Interviewer: How does a binder grip a surface where exposed hydrophobic side chains lie among charged and polar ones? That is the problem posed by our target, a DNA binding HTH domain-containing protein.

The target sequence is: MLKTKSIQVCTVADVLVKTRGNQLQAAKILGIHRGSLFNWIKAGIEKEKLVRVEIHGDFEEKLTVINH

The starting nanobody is: QVQLQESGGGLVQPGGSLRLSCAASGRLSSDYITSWFRQAPGKEREFVAVAIWSEGEIFYADSVQGRFTVSRDDAKNTVYLQMNSLKPEDTAVYYCAILVPRERGPNLEYWGQGTQVTVSA

Predicted starting complex, target first:
């Protein structure tokens, strides 16, 4: 069985949509401090924060903010 | 400090093409990350493309996938955005941005001033 890895890009705003606006859950998924996420949302720049999404064939995702 | 200058914008008919340039004032290291964003009047700035050169990874927003292409010329310290099959909804000010990784402190992010692209019949 071939274990595949694929890479995609989305935004922090996209992650917020996935968590239905739950900032704590979104921060945990992104691996960032909740305060950083709050500040980006307050500044209205969450659509400018790019997220590298590493997808493994077993439904595991690793998300990293590119321009942290 | 890195300064960025976008150029190549203009007025073009639907279906036309433009090539945007983002000239950097200094050397563009392979560990820099370059990106393009755009902002239409009355809208928030949105992602267009990002190039993670060290990984050989280039990604595009769904709305431009297959029509836009990012490239670079290391000799000229310039990143390009080739825009084909342009549509009126591509009308916006286009910005380039560069992320400079640092070992200590926050990574540095630099933005150009933008170049206007207008797609109109």
């Amino acid at each position: 069985m071939l274990k595949t890895k694929s890479i995609q890009v989305c935004t922090v705003a996209d992650v917020l949509v996935k968590t239905r606006g739950n900032q704590l859950q979104a921060a945990k998924i992104l691996g960032i401090h909740r305060g950083s996420l709050f500040n980006w949302i307050k500044a209205g720049i969450e659509k400018e924060k790019l997220v590298r999404v590493e997808i493994h064939g077993d439904f595991e995702e690793k998300l990293t903010v590119i321009n942290h | 400090q890195v300064q960025l200058q976008e150029s190549g914008g203009g007025l073009v008919q639907p279906g036309g093409s433009l090539r945007l340039s983002c000239a950097a004032s200094g050397r563009l290291s392979s560990d820099y990350i370059t990106s393009w964003f755009r902002q239409a009047p009355g809208k928030e700035r949105e992602f267009v493309a990002v190039a993670i050169w060290s990984e050989g990874e280039i990604f595009y927003a769904d709305s431009v996938q297959g029509r836009f292409t990012v490239s670079r010329d290391d000799a000229k310290n310039t990143v390009y955005l080739q825009m084909n099959s342009l549509k009126p909804e591509d009308t916006a000010v286009y910005y380039c941005a560069i992320l400079v990784p640092r070992e200590r402190g926050p990574n540095l992010e630099y933005w150009g001033q933008g170049t206007q692209v207008t797609v109109s019949a």

Designer: It has to cover the greasy patch while leaving polar groups with partners or water. All structures and binding effects here are computed predictions, not experimental findings. Numbering runs sequentially along each chain, without an antibody scheme.

Interviewer: The parent sequence is always the best design so far. Binder E109, in CDR3, hydrogen-bonds to target N67. Is E109→M an improvement or a regression?

Designer: A predicted regression, with no reliable placement on the target. Methionine probably cannot replace that hydrogen bond.

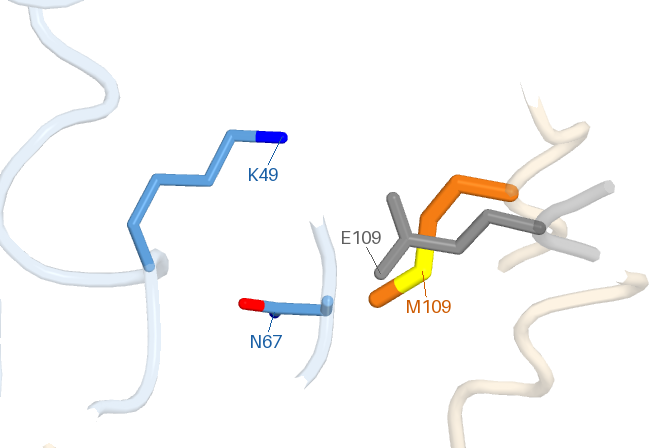
E109→M, with the old side chain gray, the new one orange, and target K49 and N67 blue. The close-ups each come from a single predicted structure, whose polar contacts are dashed; a bond that most other predictions lack is treated as absent in the text.

Interviewer: Binder V50, in CDR2, rests against target V9 and L50. Does V50→L strengthen, weaken or preserve binding?

Designer: Weakens, by this estimate. The new contacts are uncertain, but leucine may reach too far for the available space.

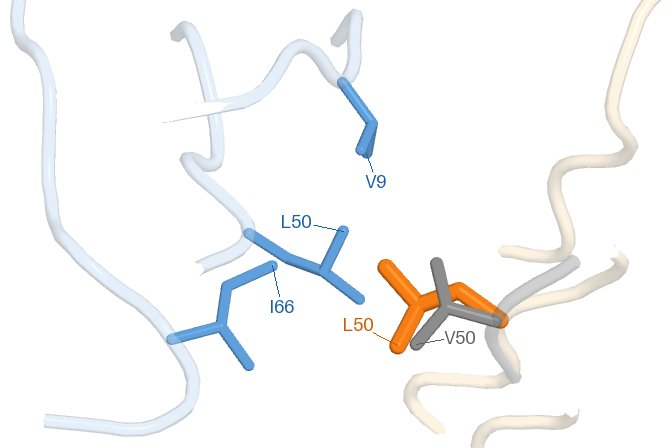
V50→L beside target V9, L50 and I66.

Interviewer: Binder E57, in CDR2, forms a salt bridge with target R52. Would ordering E57→R give me a better binder?

Designer: No, a worse one is predicted, with no dependable pose. Reversing the charge likely turns attraction into repulsion.

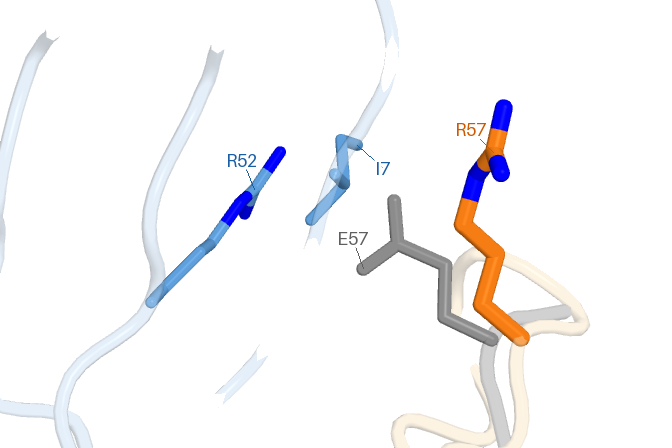
E57→R beside target I7 and R52.

Interviewer: What about V50→D, putting an acid where the binder's valine meets target V9 and L50?

Designer: A computed regression. The complex is unresolved, though stripping water from a carboxylate against hydrophobic side chains is a plausible cost.

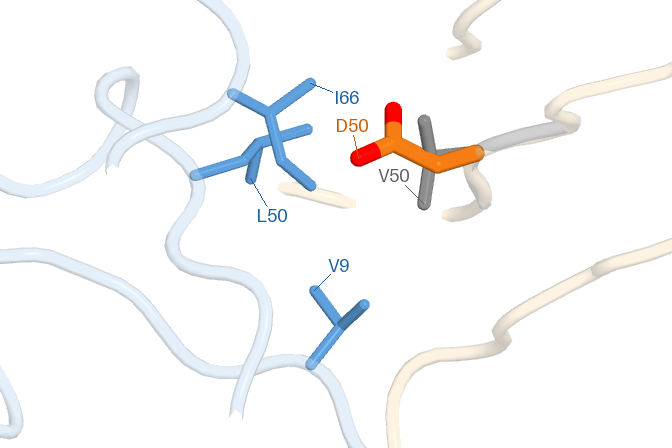
V50→D laid onto the parent's pose, with target V9, L50 and I66.

Interviewer: Binder I52, in CDR2, only grazes target R52 and I66. What is your estimate for I52→Y?

Designer: Weaker predicted binding, without a clear docking arrangement. A light contact may not mean there is room for an aromatic ring.

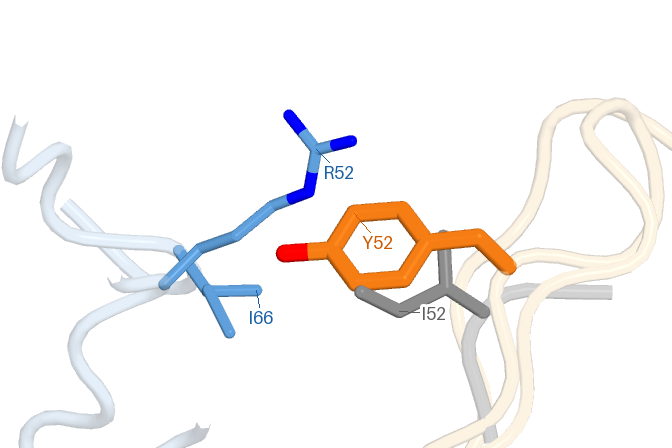
I52→Y near target R52 and I66.

Interviewer: Would E57→W, replacing the binder's salt bridge partner for target R52, be worth ordering?

Designer: No, expect a worse binder. Tryptophan can stack against arginine, but no convincing pose emerges. Both substitutions here remove the negative charge, which suggests it matters.

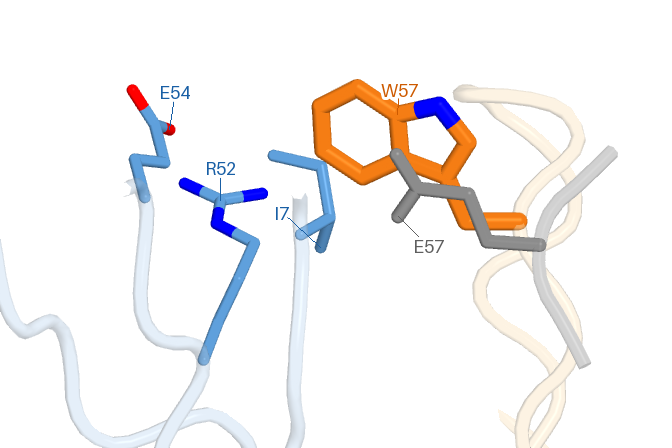
E57→W with target I7, R52 and E54.

Interviewer: Binder F59, in CDR2, lies across target I7, Q8 and V9. Is F59→E an improvement or a regression?

Designer: A large predicted regression. Its geometry is unsettled, but glutamate is presumably a poor cover for this largely hydrophobic stretch of strand.

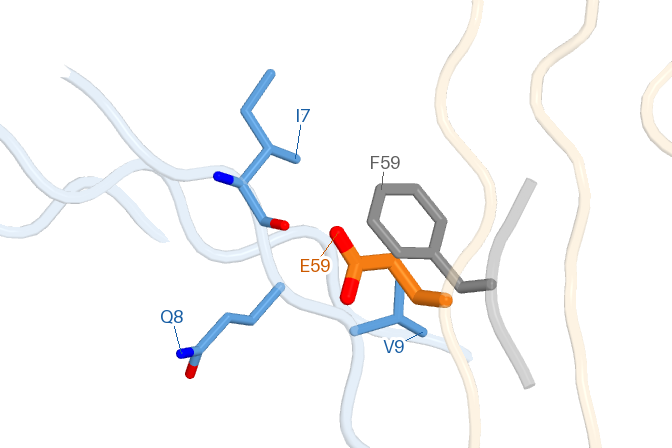
F59→E beside target I7, Q8 and V9.

Interviewer: Back to binder I52, at the edge of target R52 and I66. Does I52→K strengthen or weaken binding?

Designer: Weakens, by this estimate, and I cannot assign contacts. Lysine may repel the arginine, although tyrosine's result suggests that isoleucine's shape also counts.

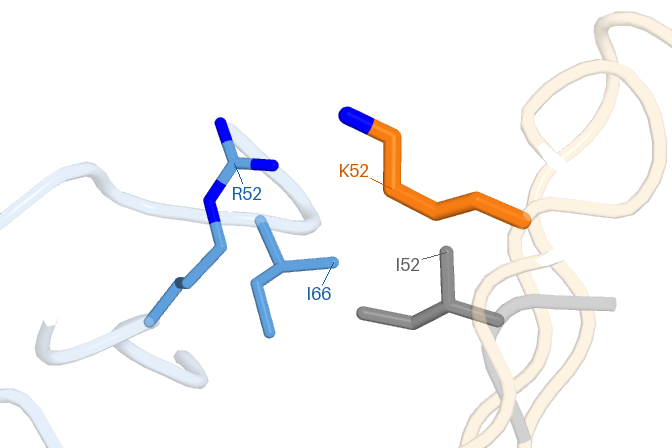
I52→K near target R52 and I66.

Interviewer: Would V50→Q, a neutral amide facing target V9 and L50, give me a better binder?

Designer: No, a far worse one in the prediction. There is no trustworthy pose; extra length and unsatisfied polar groups could both contribute.

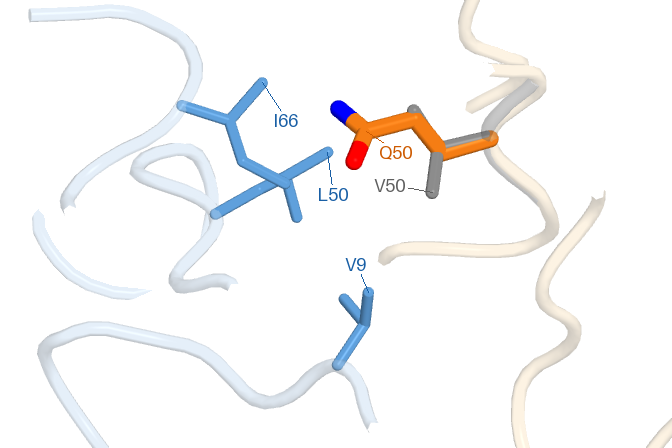
V50→Q laid onto the parent's pose, with target V9, L50 and I66.

Interviewer: Binder S35, in CDR1, just brushes target L50. How does S35→E compare with the parent sequence?

Designer: It is a large computed regression, with uncertain placement. Glutamate may force both bulk and charge into a tight space beside that leucine.

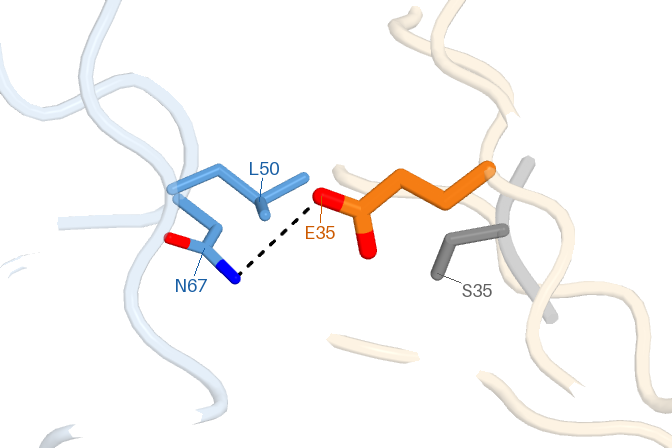
S35→E near target L50 and N67.

Interviewer: V50→I keeps the branching of the binder's valine against target V9 and L50. What does it do to binding?

Designer: Weakens it, by this estimate. No firm pose shows why, but even one added carbon may be too much.

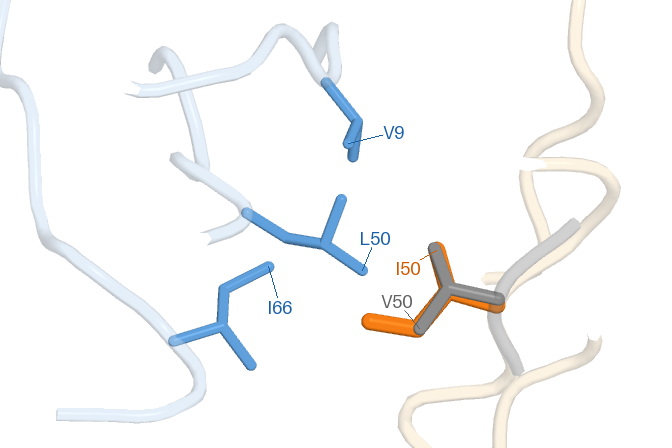
V50→I beside target V9, L50 and I66.

Interviewer: Should I order E109→V, changing the binder residue that hydrogen-bonds to target N67?

Designer: No, this mutant is expected to bind worse. Its contacts are unclear, but like methionine, valine lacks a good hydrogen-bonding group.

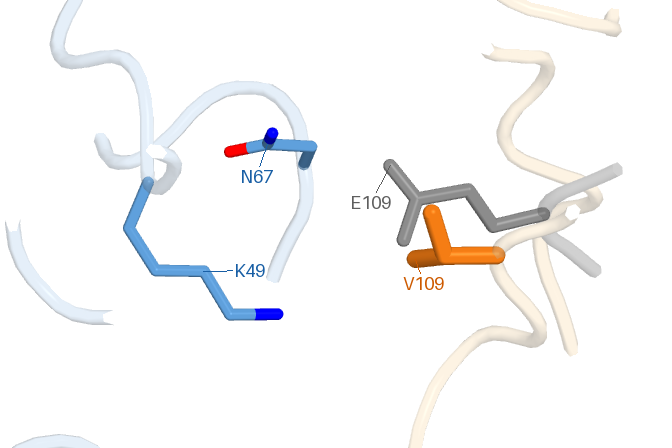
E109→V near target K49 and N67.

Interviewer: F59→I swaps the binder's ring over target I7, Q8 and V9 for a branched chain. Improvement or regression?

Designer: Neither; it is predicted to perform on par. Isoleucine covers the same residues, and binder framework W111 gains contact with target E48. An aromatic ring seems dispensable here. The starting design remains the parent sequence.

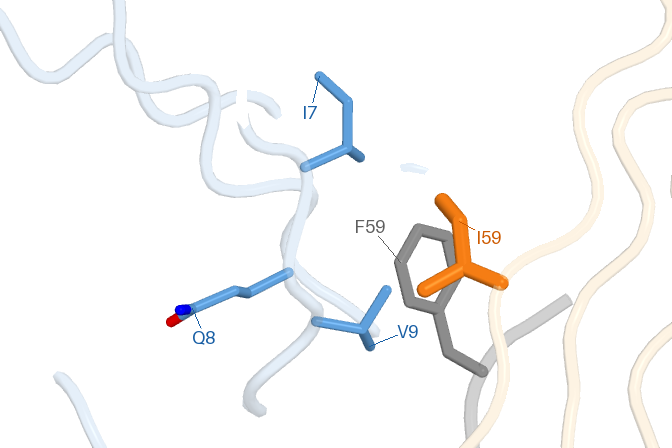
F59→I beside target I7, Q8 and V9.

Interviewer: And your estimate for E109→H, again replacing the binder's hydrogen-bond partner for target N67?

Designer: It strengthens binding, by this estimate, and is carried forward. Histidine sits against target N67 and hydrogen-bonds to the backbone of target H68. Binder W111 gains contact with target E48, while binder R45 loses its packing there. Binder V50 trades target V9 for I66.

Histidine offers a flat surface together with hydrogen-bonding nitrogens, which may explain why it suits a position where methionine and valine do not.

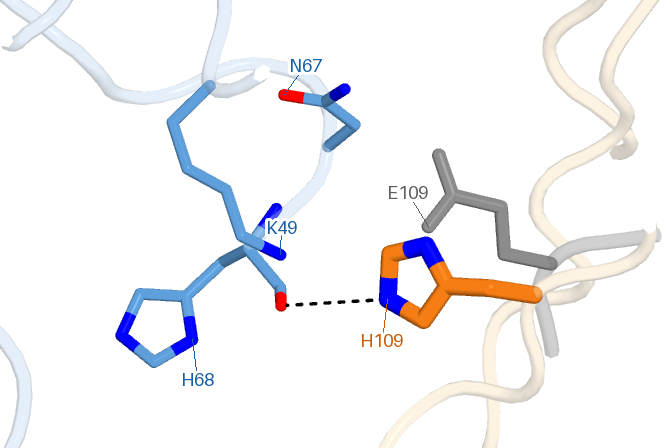
E109→H with target K49, N67 and H68.

Interviewer: Binder L99, in CDR3, also leans on target N67. Would adding L99→V give me a better binder?

Designer: Yes, a far better one is predicted, and it becomes the parent sequence. Valine still touches target N67, while binder H109 stops packing there but keeps its backbone hydrogen bond. The contacts do not explain so large a gain. Perhaps the shorter, beta-branched residue steadies the base of the loop.

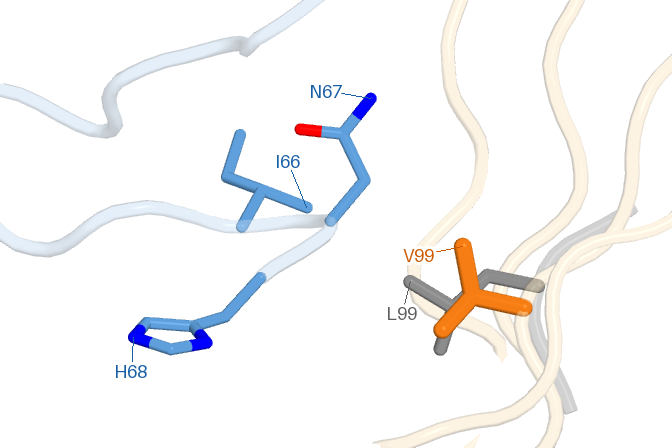
L99→V with target I66, N67 and H68.

Interviewer: In this parent, binder F59 contacts target I7 and V9. Is F59→L an improvement or a regression?

Designer: A predicted improvement, so it is kept. Leucine holds both contacts and also reaches target R52, while binder E57 now nestles against that arginine as well as pairing with its charge. Leucine's shape may let these neighbours fit more closely. Isoleucine appeared in a different parent, so the two are not directly comparable.

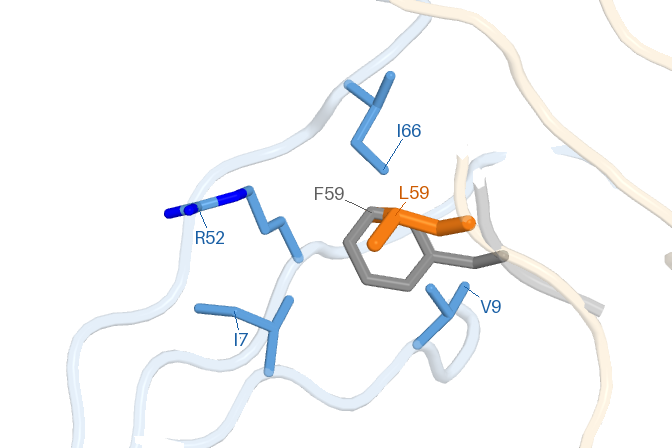
F59→L with target I7, V9, R52 and I66.

Interviewer: Binder I33, in CDR1, now only skims target I66. Does I33→Y strengthen, weaken or preserve binding?

Designer: Weakens it greatly, by this estimate. The mutant has no well-defined placement, and I can only suspect that the ring crowds the interface.

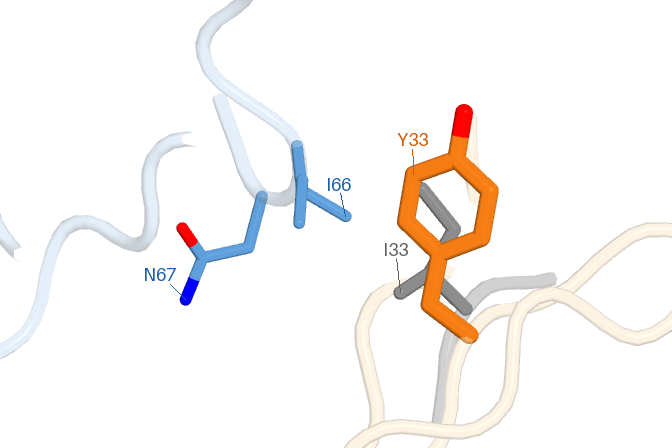
I33→Y near target I66 and N67.

Interviewer: Would ordering S35→Y, at the binder's glancing contact with target L50, give me a better binder?

Designer: No, expect a far worse one, again without a credible pose. Tyrosine and glutamate differ chemically but both exceed serine in size, which points to limited room.

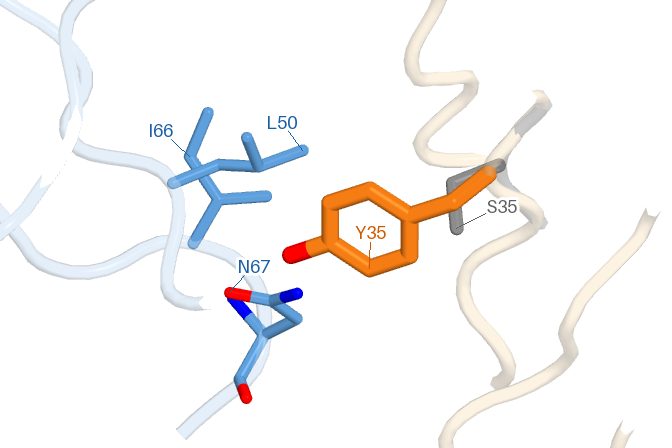
S35→Y laid onto the parent's pose, with target L50, I66 and N67.

Interviewer: Binder V50 now sits against target L50 and I66. In this setting, is V50→L an improvement or a regression?

Designer: A large predicted regression, and its contacts cannot be read with confidence. The changed surroundings apparently still leave no space for leucine.

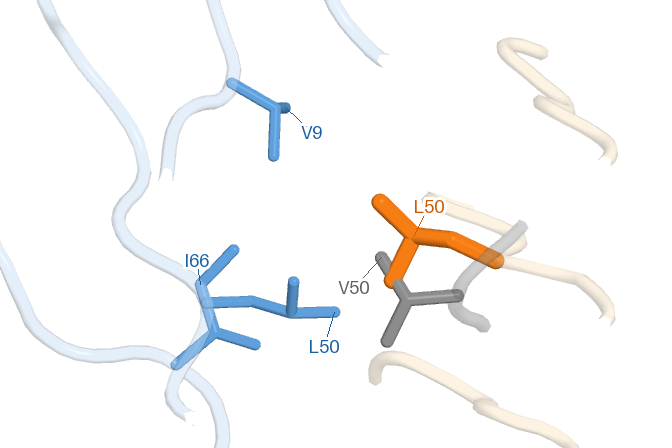
V50→L with target V9, L50 and I66.

Interviewer: Which design comes out best overall?

Designer: The one carrying F59→L/L99→V/E109→H. It is predicted to bind far better than the starting nanobody, with a confidently modelled interface.

Its sequence is: QVQLQESGGGLVQPGGSLRLSCAASGRLSSDYITSWFRQAPGKEREFVAVAIWSEGEILYADSVQGRFTVSRDDAKNTVYLQMNSLKPEDTAVYYCAIVVPRERGPNLHYWGQGTQVTVSA

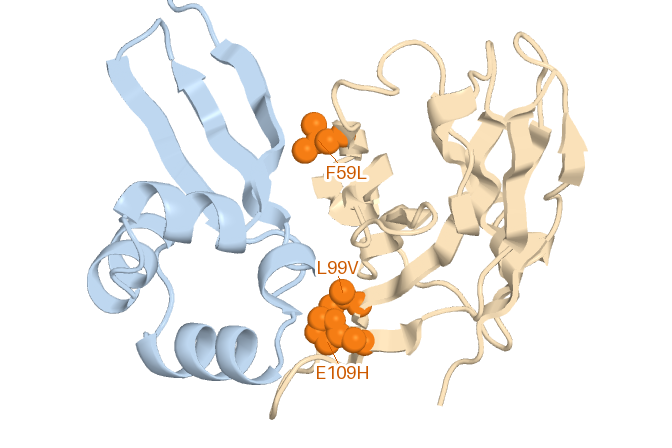
The whole final complex, with the target pale blue, the binder pale orange, and the side chains of F59→L/L99→V/E109→H as orange spheres.

Interviewer: So what does this target want from a binder?

Designer: The predictions favor a closely fitted hydrophobic centre. Binder L59 covers target I7 and V9 and touches R52, binder V50 meets target L50 and I66, and binder I52 also rests on I66. The binder's framework contributes too, with F47 on target V9 and L50, F37 on target E48 and L50, and W111 on target E48.

Around that centre they favor complementary polar groups. Binder E57 pairs with target R52, binder E44 with target K47, and binder R45 with target E48, although no mutant tests the framework positions. At the target's C-terminal tail, they favor a compact valine at binder 99 against N67, and a histidine at binder 109 bonding to the backbone of H68.

On the binder, they argue against losing the acid at 57, putting one at 59, or using a nonpolar side chain at 109. They also disfavor bulkier or longer residues at 33, 35 and 52, and every tried replacement for valine at 50, whether polar or just a little larger. Fit appears to count for more than added bulk.